# Substitutions in a minibinder against TsaE

An arginine on the N-terminal strand of bacterial TsaE, a tRNA threonylcarbamoyladenosine biosynthesis protein, meets both a strand and the helix of a 75-residue minibinder. The binder's fourth strand pairs with that target strand, while its helix lies against a neighboring target helix. All structures and outcomes described here come from computation, and none is measured.

Target sequence: MQKIFTRSIPNQEAMRKLAADLCENFFPKNESFTLFLEGGLGAGKTFLAKEIMRLKGVSEAITSPTYALVNEYNAEHGTIGHWDFYRLEEANDFFARGFQDLANQADSSHLVEWPERLNPEAKACFSGKRFVITIDFGLGVGLRKVKLLRSE

Starting binder: MSKLLKEFKKDYKGKTFTVEYYENIDEEEDSYTVRAYLDGKQVMDDFFVSGKYLKSEERRIKFFFSSFKAYVDAQ

In silico complex, binder last:
Amino acid sequence: MQKIFTRSIPNQEAMRKLAADLCENFFPKNESFTLFLEGGLGAGKTFLAKEIMRLKGVSEAITSPTYALVNEYNAEHGTIGHWDFYRLEEANDFFARGFQDLANQADSSHLVEWPERLNPEAKACFSGKRFVITIDFGLGVGLRKVKLLRSE
Amino acid sequence: MSKLLKEFKKDYKGKTFTVEYYENIDEEEDSYTVRAYLDGKQVMDDFFVSGKYLKSEERRIKFFFSSFKAYVDAQ
Repeated sequence: MQKIFTRSIPNQEAMRKLAADLCENFFPKNESFTLFLEGGLGAGKTFLAKEIMRLKGVSEAITSPTYALVNEYNAEHGTIGHWDFYRLEEANDFFARGFQDLANQADSSHLVEWPERLNPEAKACFSGKRFVITIDFGLGVGLRKVKLLRSE
Repeated sequence: MSKLLKEFKKDYKGKTFTVEYYENIDEEEDSYTVRAYLDGKQVMDDFFVSGKYLKSEERRIKFFFSSFKAYVDAQ
């Protein structure tokens, strides 16, 4: 994986600006993408995912996919799957549930929380250009340190 | 190891920052580091950016300033 940038995120407004910058520079509107979101509980993964979806034209109420593992939304230029694998018990459950077909759907983009629960074969099913964002806690209260990588 | 390519001033919210733009020499890939200082003290962590994905100096510096402004505004 190739590192694209690092960035200090001091608060929630800075996370909104990060979402806008990601969409402007790396997620063009006519191309599918997958963003794998790595980070601990409360790091800001869900907030960032929701902001990206709103910027991509999702107008419906966005609810947590934690129990359903995936929610699908219509966006301006195709569909976006919002995935949360926190409750995925084994990596092979991805395939046993048939998720590979949804992940590889034409003109679909994906925001994937807890991708650490997936094996490399499952990650490779996700359509479009694939990126990893890592959100770590910084030393200051509320501070996050973010790294974006290009995944193959 | 980094090589300083450019140093310039940035006025923001009544303060003048020194911005240093580096080429990373020890990286196998085309990459850069940006730093900002106020009165000799670094104001945020090093900002790493790839030349493969942000191909112009202008875009890399613009991308840094998005992060820089958000950070300074939060102080």

Each mutant is made from, and compared with, the best binder so far, called the template.

## Arginine 59 to glutamate, serine 66 to phenylalanine

Changing arginine 59 to glutamate and serine 66 to phenylalanine is strongly disfavored by the calculation. In the template's helix, Arg59 hydrogen-bonds to target Asn25, and Ser66 to target Arg7 and Asp21. The mutant cannot be placed reliably. Either the charge reversal or a bulky ring in a polar spot could be responsible.

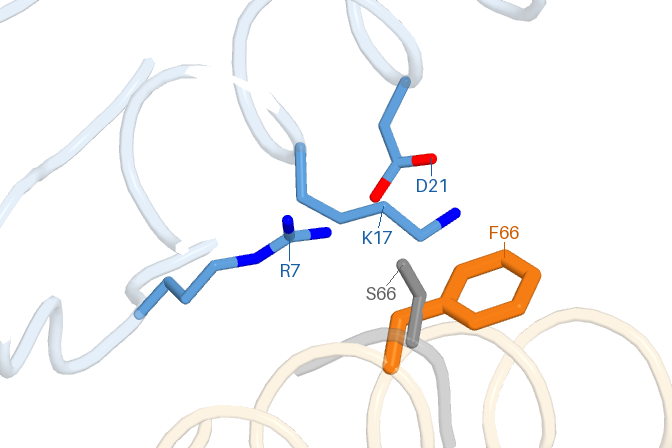
Serine 66 to phenylalanine, with the old side chain in gray, the new one in orange, and target Arg7, Lys17 and Asp21 in blue. The close-ups each come from a single predicted structure, whose polar contacts are dashed; the description keeps to bonds found in a majority of the models.

## Lysine 52 to arginine

Lysine 52 to arginine is predicted to be tolerated, without gain, and the template stays. The loop lysine rests against target Gln2, whereas arginine only grazes it, suggesting that this contact contributes little.

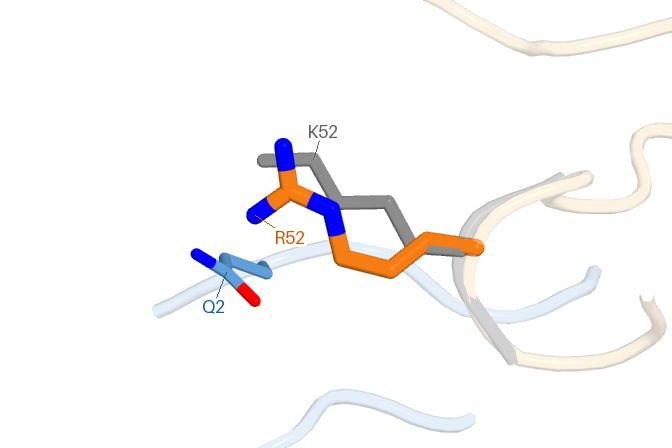
Lysine 52 to arginine, beside target Gln2.

## Phenylalanine 64 to glutamine

Phenylalanine 64 to glutamine underperforms badly in silico. This helix residue has no lasting contact with the target, yet the mutant yields no dependable complex. Interface contacts do not explain the loss; the ring may support the binder's own fold.

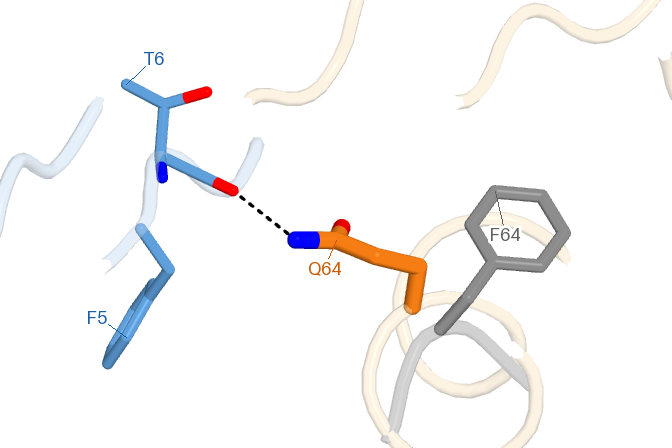
Phenylalanine 64 to glutamine, with target Phe5 and Thr6.

## Tyrosine 53 to phenylalanine

With tyrosine 53 changed to phenylalanine, predicted affinity is higher, and the mutant becomes the template. The loop gives up a hydrogen bond to target Gln2, but its ring still lies against target Gln2, Ile4 and Arg150. The ring appears to supply the useful contact, and removing the hydroxyl may lower the cost of shedding water.

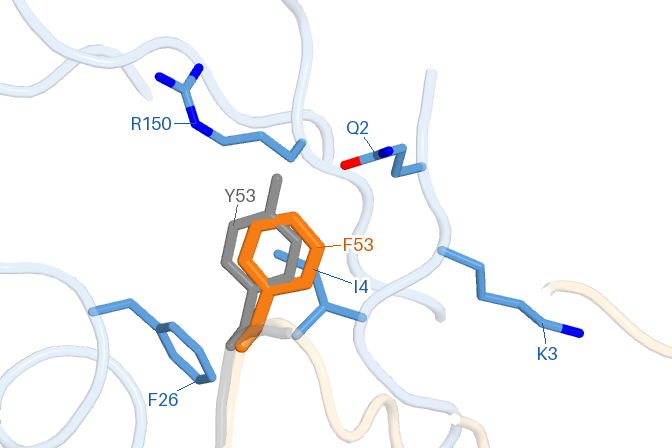
Tyrosine 53 to phenylalanine, among target Gln2, Lys3, Ile4, Phe26 and Arg150.

## Phenylalanine 48 to leucine, valine 49 to threonine

The mutant combining phenylalanine 48 to leucine and valine 49 to threonine is far inferior by the score. On the template's pairing strand, Phe48 covers target Lys3 through Thr6 and forms backbone hydrogen bonds with Thr6, while Val49 just brushes target Ile4 and Phe5. No trustworthy binding mode emerges for the mutant. Loss of the ring, added polarity next to it, or both may unsettle the pairing.

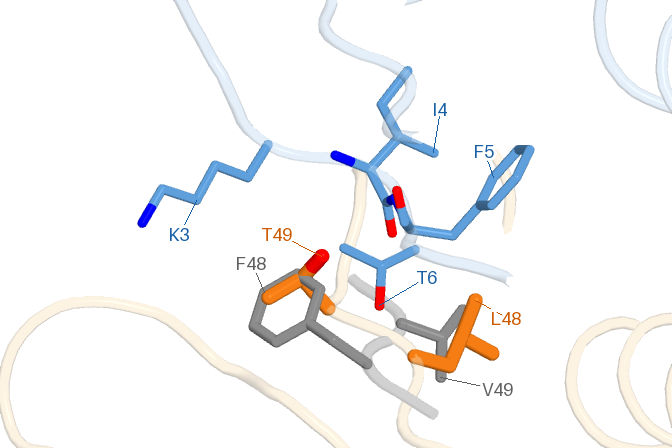
Phenylalanine 48 to leucine and valine 49 to threonine, with target Lys3 through Thr6.

## Arginine 59 to glutamine, alanine 70 to serine

Arginine 59 to glutamine with alanine 70 to serine is favored by the calculation, and both helix substitutions are carried forward. Gln59 preserves the hydrogen bond to target Asn25, and Ser70 sits against target Ala14 as alanine does. Elsewhere, binder Phe47 gains contact with target Thr6 and binder Ser66 a hydrogen bond to target Arg7, while binder Lys52 releases target Gln2. Position 59 seems not to need a positive charge, though neither substitution can be credited alone.

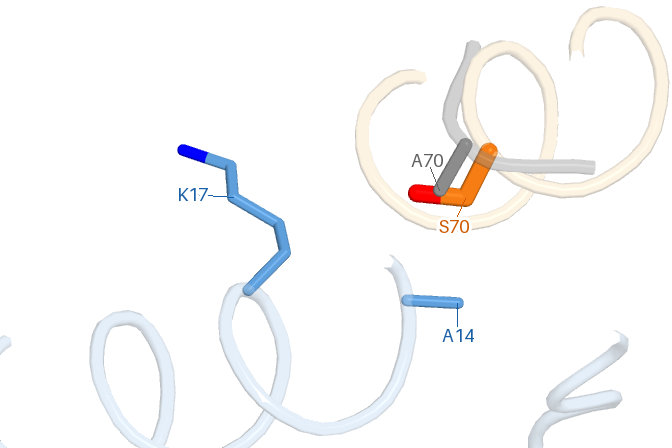
Alanine 70 to serine, near target Ala14 and Lys17.

## Phenylalanine 47 to leucine, phenylalanine 48 to threonine

Predicted affinity is much lower after changing phenylalanine 47 to leucine and phenylalanine 48 to threonine. On the binder strand, Leu47 keeps target Arg7 but loses Thr6. Thr48 retains backbone pairing with target Thr6 but none of the ring's packing. New hydrogen bonds from binder Asp45 and Lys52 to target Ser8 and Gln2, respectively, apparently cannot replace the aromatic surface.

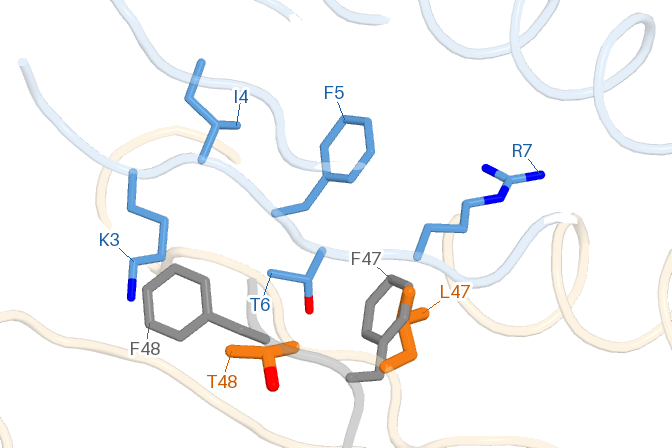
Phenylalanine 47 to leucine and phenylalanine 48 to threonine, with target Lys3 through Arg7.

## Serine 50 to glycine, serine 70 to phenylalanine

Serine 50 to glycine with serine 70 to phenylalanine is predicted to be severely damaging. Template Ser50 pairs its backbone with target Ile4, and Ser70 adjoins target Ala14; the mutant's position on the target is uncertain. Glycine may loosen the strand, and phenylalanine may be too large where the helices meet.

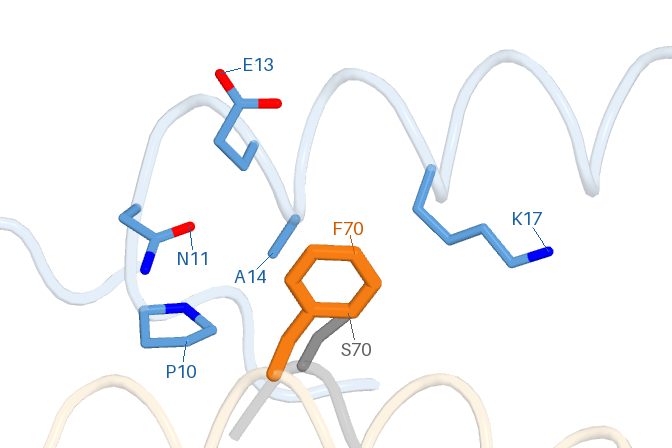
Serine 70 to phenylalanine, with target Pro10, Asn11, Glu13, Ala14 and Lys17.

## Valine 43 to isoleucine, tyrosine 71 to tryptophan

The mutant with valine 43 to isoleucine and tyrosine 71 to tryptophan outperforms the template in silico and replaces it. On the helix, Tyr71 contacts only target Ser8 in the outgoing template, whereas Trp71 also reaches target Pro10 and Leu143. Loop position 43 has no steady partner either way. Wider nonpolar coverage by the indole is the likelier cause, although it is not tested alone.

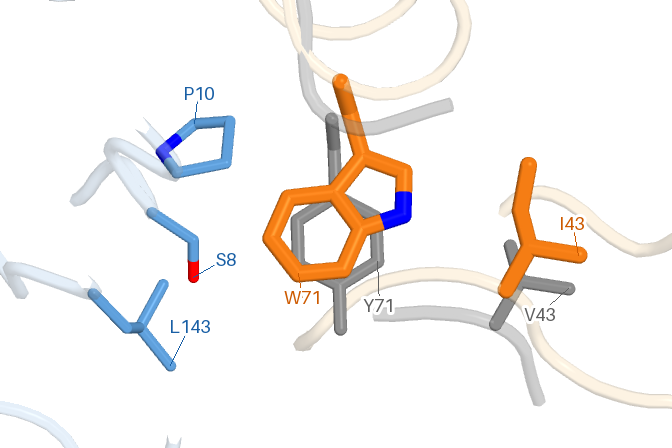
Valine 43 to isoleucine and tyrosine 71 to tryptophan, with target Ser8, Pro10 and Leu143.

## Phenylalanine 47 to histidine, phenylalanine 63 to leucine

Phenylalanine 47 to histidine with phenylalanine 63 to leucine is disfavored by the calculation. From the binder helix, Phe63 spans target Phe5, Arg7, Asp21, Asn25 and Phe26; leucine reaches only Arg7 and Asp21. The binder shifts, so that His47 leaves target Arg7 and takes over backbone pairing with target Thr6 from binder Phe48, which also loses target Lys3 and Ile4. This slippage plausibly accounts for the decline.

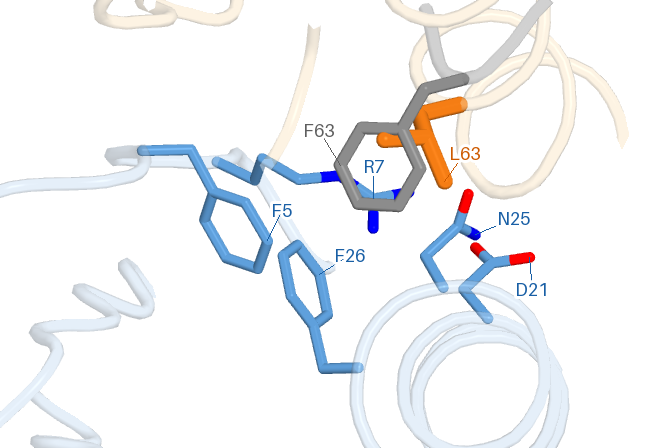
Phenylalanine 63 to leucine, among target Phe5, Arg7, Asp21, Asn25 and Phe26.

## Aspartate 46 to histidine, phenylalanine 48 to threonine

Changing aspartate 46 to histidine and phenylalanine 48 to threonine gives a mutant that is inferior by the score. Either residue at loop position 46 merely skims target Thr6. Thr48 adds side-chain hydrogen bonds to that same residue, and binder Val49 settles against target Phe5, but these seem a poor exchange for the ring's broad packing.

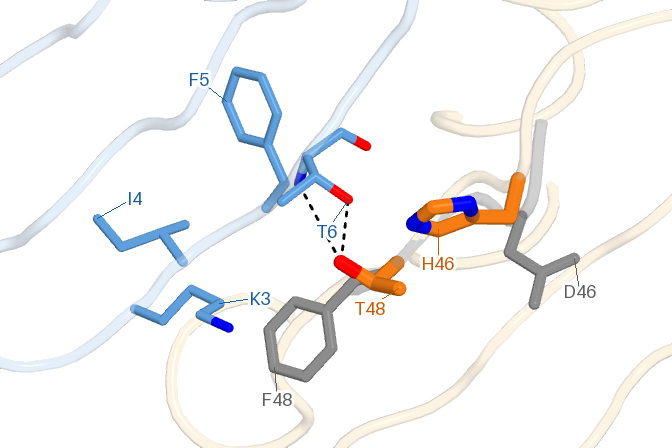
Aspartate 46 to histidine and phenylalanine 48 to threonine, with target Lys3 through Thr6.

## Threonine 16 to aspartate, phenylalanine 63 to leucine

Predicted affinity is about the same with binder threonine 16 changed to aspartate and phenylalanine 63 to leucine, so neither is adopted. Position 16, on the binder's second strand, makes no persistent target contact. Leu63 holds target Phe5 and Asp21 while losing Arg7, Asn25 and Phe26, and binder Val49 gains contact with target Phe5. Leucine can apparently suffice here, which implicates histidine 47, or the combination, in the earlier slippage.

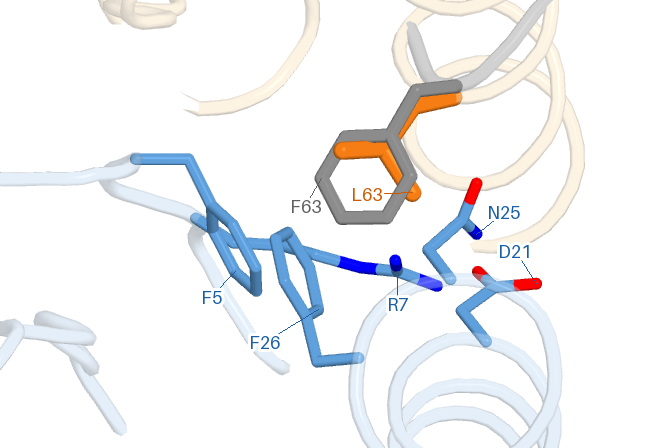
Phenylalanine 63 to leucine, with target Phe5, Arg7, Asp21, Asn25 and Phe26.

## Phenylalanine 48 to serine

Phenylalanine 48 to serine underperforms in silico. Serine keeps the backbone bonds to target Thr6 and adds one through its hydroxyl, and binder Val49 again meets target Phe5. However, the ring's packing along target Lys3 through Thr6 disappears. This single substitution isolates position 48 and suggests that its hydrophobic surface is worth more than an added hydrogen bond.

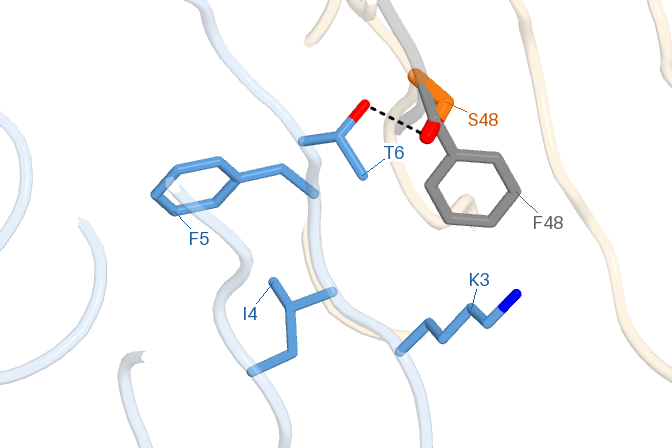
Phenylalanine 48 to serine, beside target Lys3 through Thr6.

## Glutamate 28 to aspartate, leucine 54 to lysine

Glutamate 28 to aspartate with leucine 54 to lysine, both in binder loops, is heavily disfavored by the calculation. The shorter Asp28 loses a marginal contact with target Lys3. Leu54 nestles against target Asn25 and Phe26, whereas lysine hardly reaches Asn25. Other contacts rearrange, with binder Phe53 trading target Gln2 and Arg150 for Phe5. A charge beside the nonpolar target Phe26 is probably the larger problem.

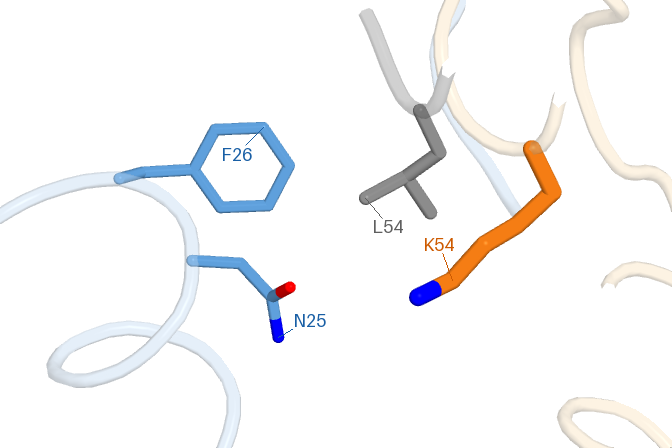
Leucine 54 to lysine, near target Asn25 and Phe26.

## Phenylalanine 47 to valine, serine 67 to alanine

Phenylalanine 47 to valine with serine 67 to alanine is predicted to be advantageous, and both enter the template. Val47 gives up target Arg7 and only brushes Thr6, Ala67 stays against target Arg7, and binder Phe63 loses target Asn25 and Phe26. These contacts do not explain the gain. Valine suits strands and alanine suits helices, so the binder's own structure may benefit.

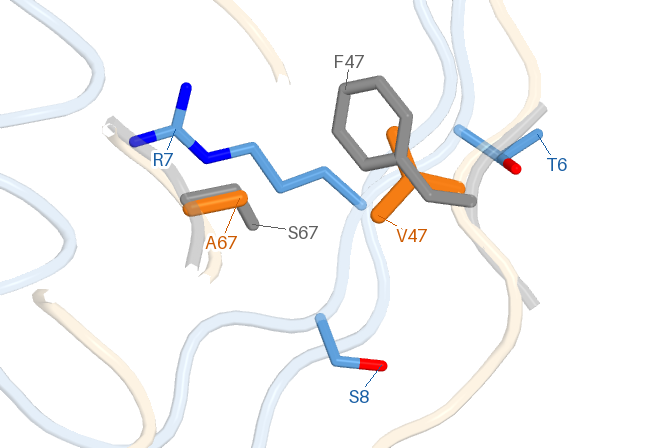
Phenylalanine 47 to valine and serine 67 to alanine, with target Thr6, Arg7 and Ser8.

## Aspartate 45 to glutamate, phenylalanine 63 to leucine

With aspartate 45 changed to glutamate and phenylalanine 63 to leucine, predicted affinity is far lower. Loop residue Asp45 hydrogen-bonds to target Ser8 and forms a salt bridge with target Lys145; the longer glutamate does neither. Leu63 keeps target Asp21 and bonds to Arg7 through its backbone, but loses Phe5. Since this leucine is tolerated in an earlier mutant, the misplaced carboxylate is the stronger suspect, although the template now differs.

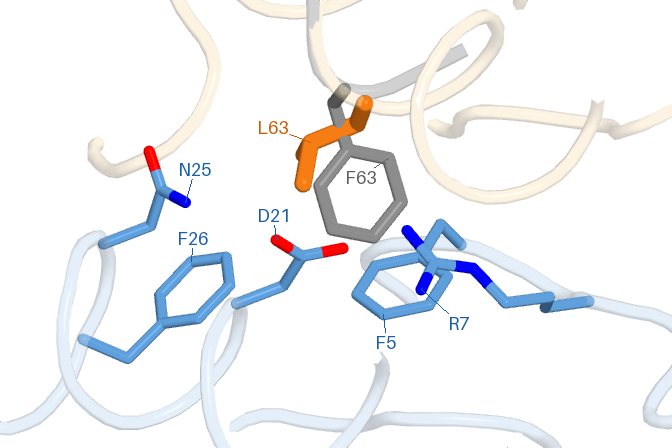
Phenylalanine 63 to leucine, near target Phe5, Arg7, Asp21, Asn25 and Phe26.

## Alanine 67 to tyrosine, serine 70 to proline

Alanine 67 to tyrosine with serine 70 to proline underperforms by a wide margin in silico. Tyr67 extends contact from target Arg7 to Ser8 and Ile9, and Pro70 remains against target Ala14, so lost contacts are not the explanation. Proline may distort the binder helix, and tyrosine may crowd the interface.

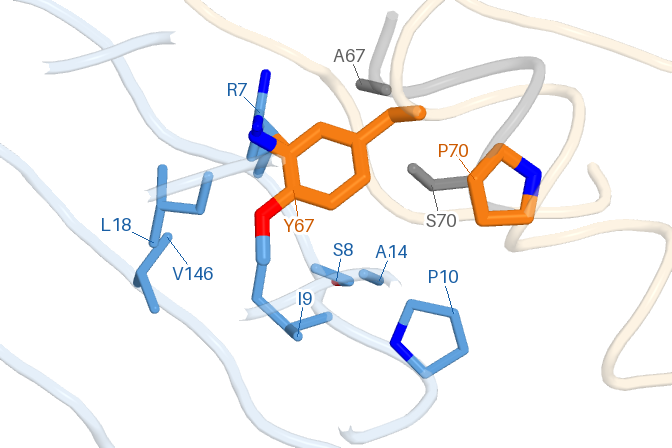
Alanine 67 to tyrosine and serine 70 to proline, with target Arg7 through Pro10, Ala14, Leu18 and Val146.

## The resulting design and what TsaE asks of a binder

The best design is the template formed by phenylalanine 47 to valine and serine 67 to alanine, which also inherits Ile43, Phe53, Gln59, Ser70 and Trp71. It is far superior to the starting binder by the score, and its interface is modelled with confidence.

Final binder: MSKLLKEFKKDYKGKTFTVEYYENIDEEEDSYTVRAYLDGKQIMDDVFVSGKFLKSEEQRIKFFFSAFKSWVDAQ

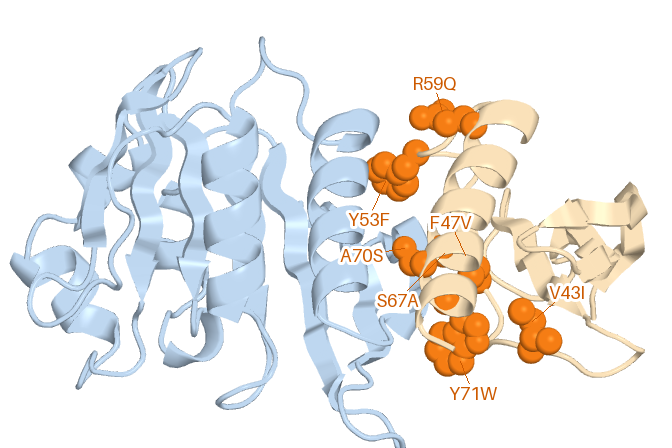
The final complex, with the target in pale blue, the binder in pale orange, and side chains that differ from the start as orange spheres.

The predictions favor a binder strand whose backbone pairs with target Thr6 and Ile4 through positions 48 and 50, surrounded by nonpolar packing. That means phenylalanine at 48 along the target strand, phenylalanine at 53 against target Ile4 and Arg150, leucine at 54 beside target Phe26, and tryptophan at 71 over target Pro10 and Leu143. Position 63 suits a hydrophobic side chain near target Phe5, with phenylalanine safer than leucine.

The preferred models also keep a short acid at 45 for target Ser8 and Lys145, glutamine at 59 for target Asn25, and small residues at 66, 67 and 70, facing target Asp21, Arg7 and Ala14. Position 47 needs no ring. The clearest things to avoid are small polar replacements for binder Phe48 and a polar replacement for binder Phe64. Paired substitutions argue, less directly, against a charge at 54, glutamate at 45 or 59, glycine at 50, and bulky residues or proline on the close-fitting face of the helix.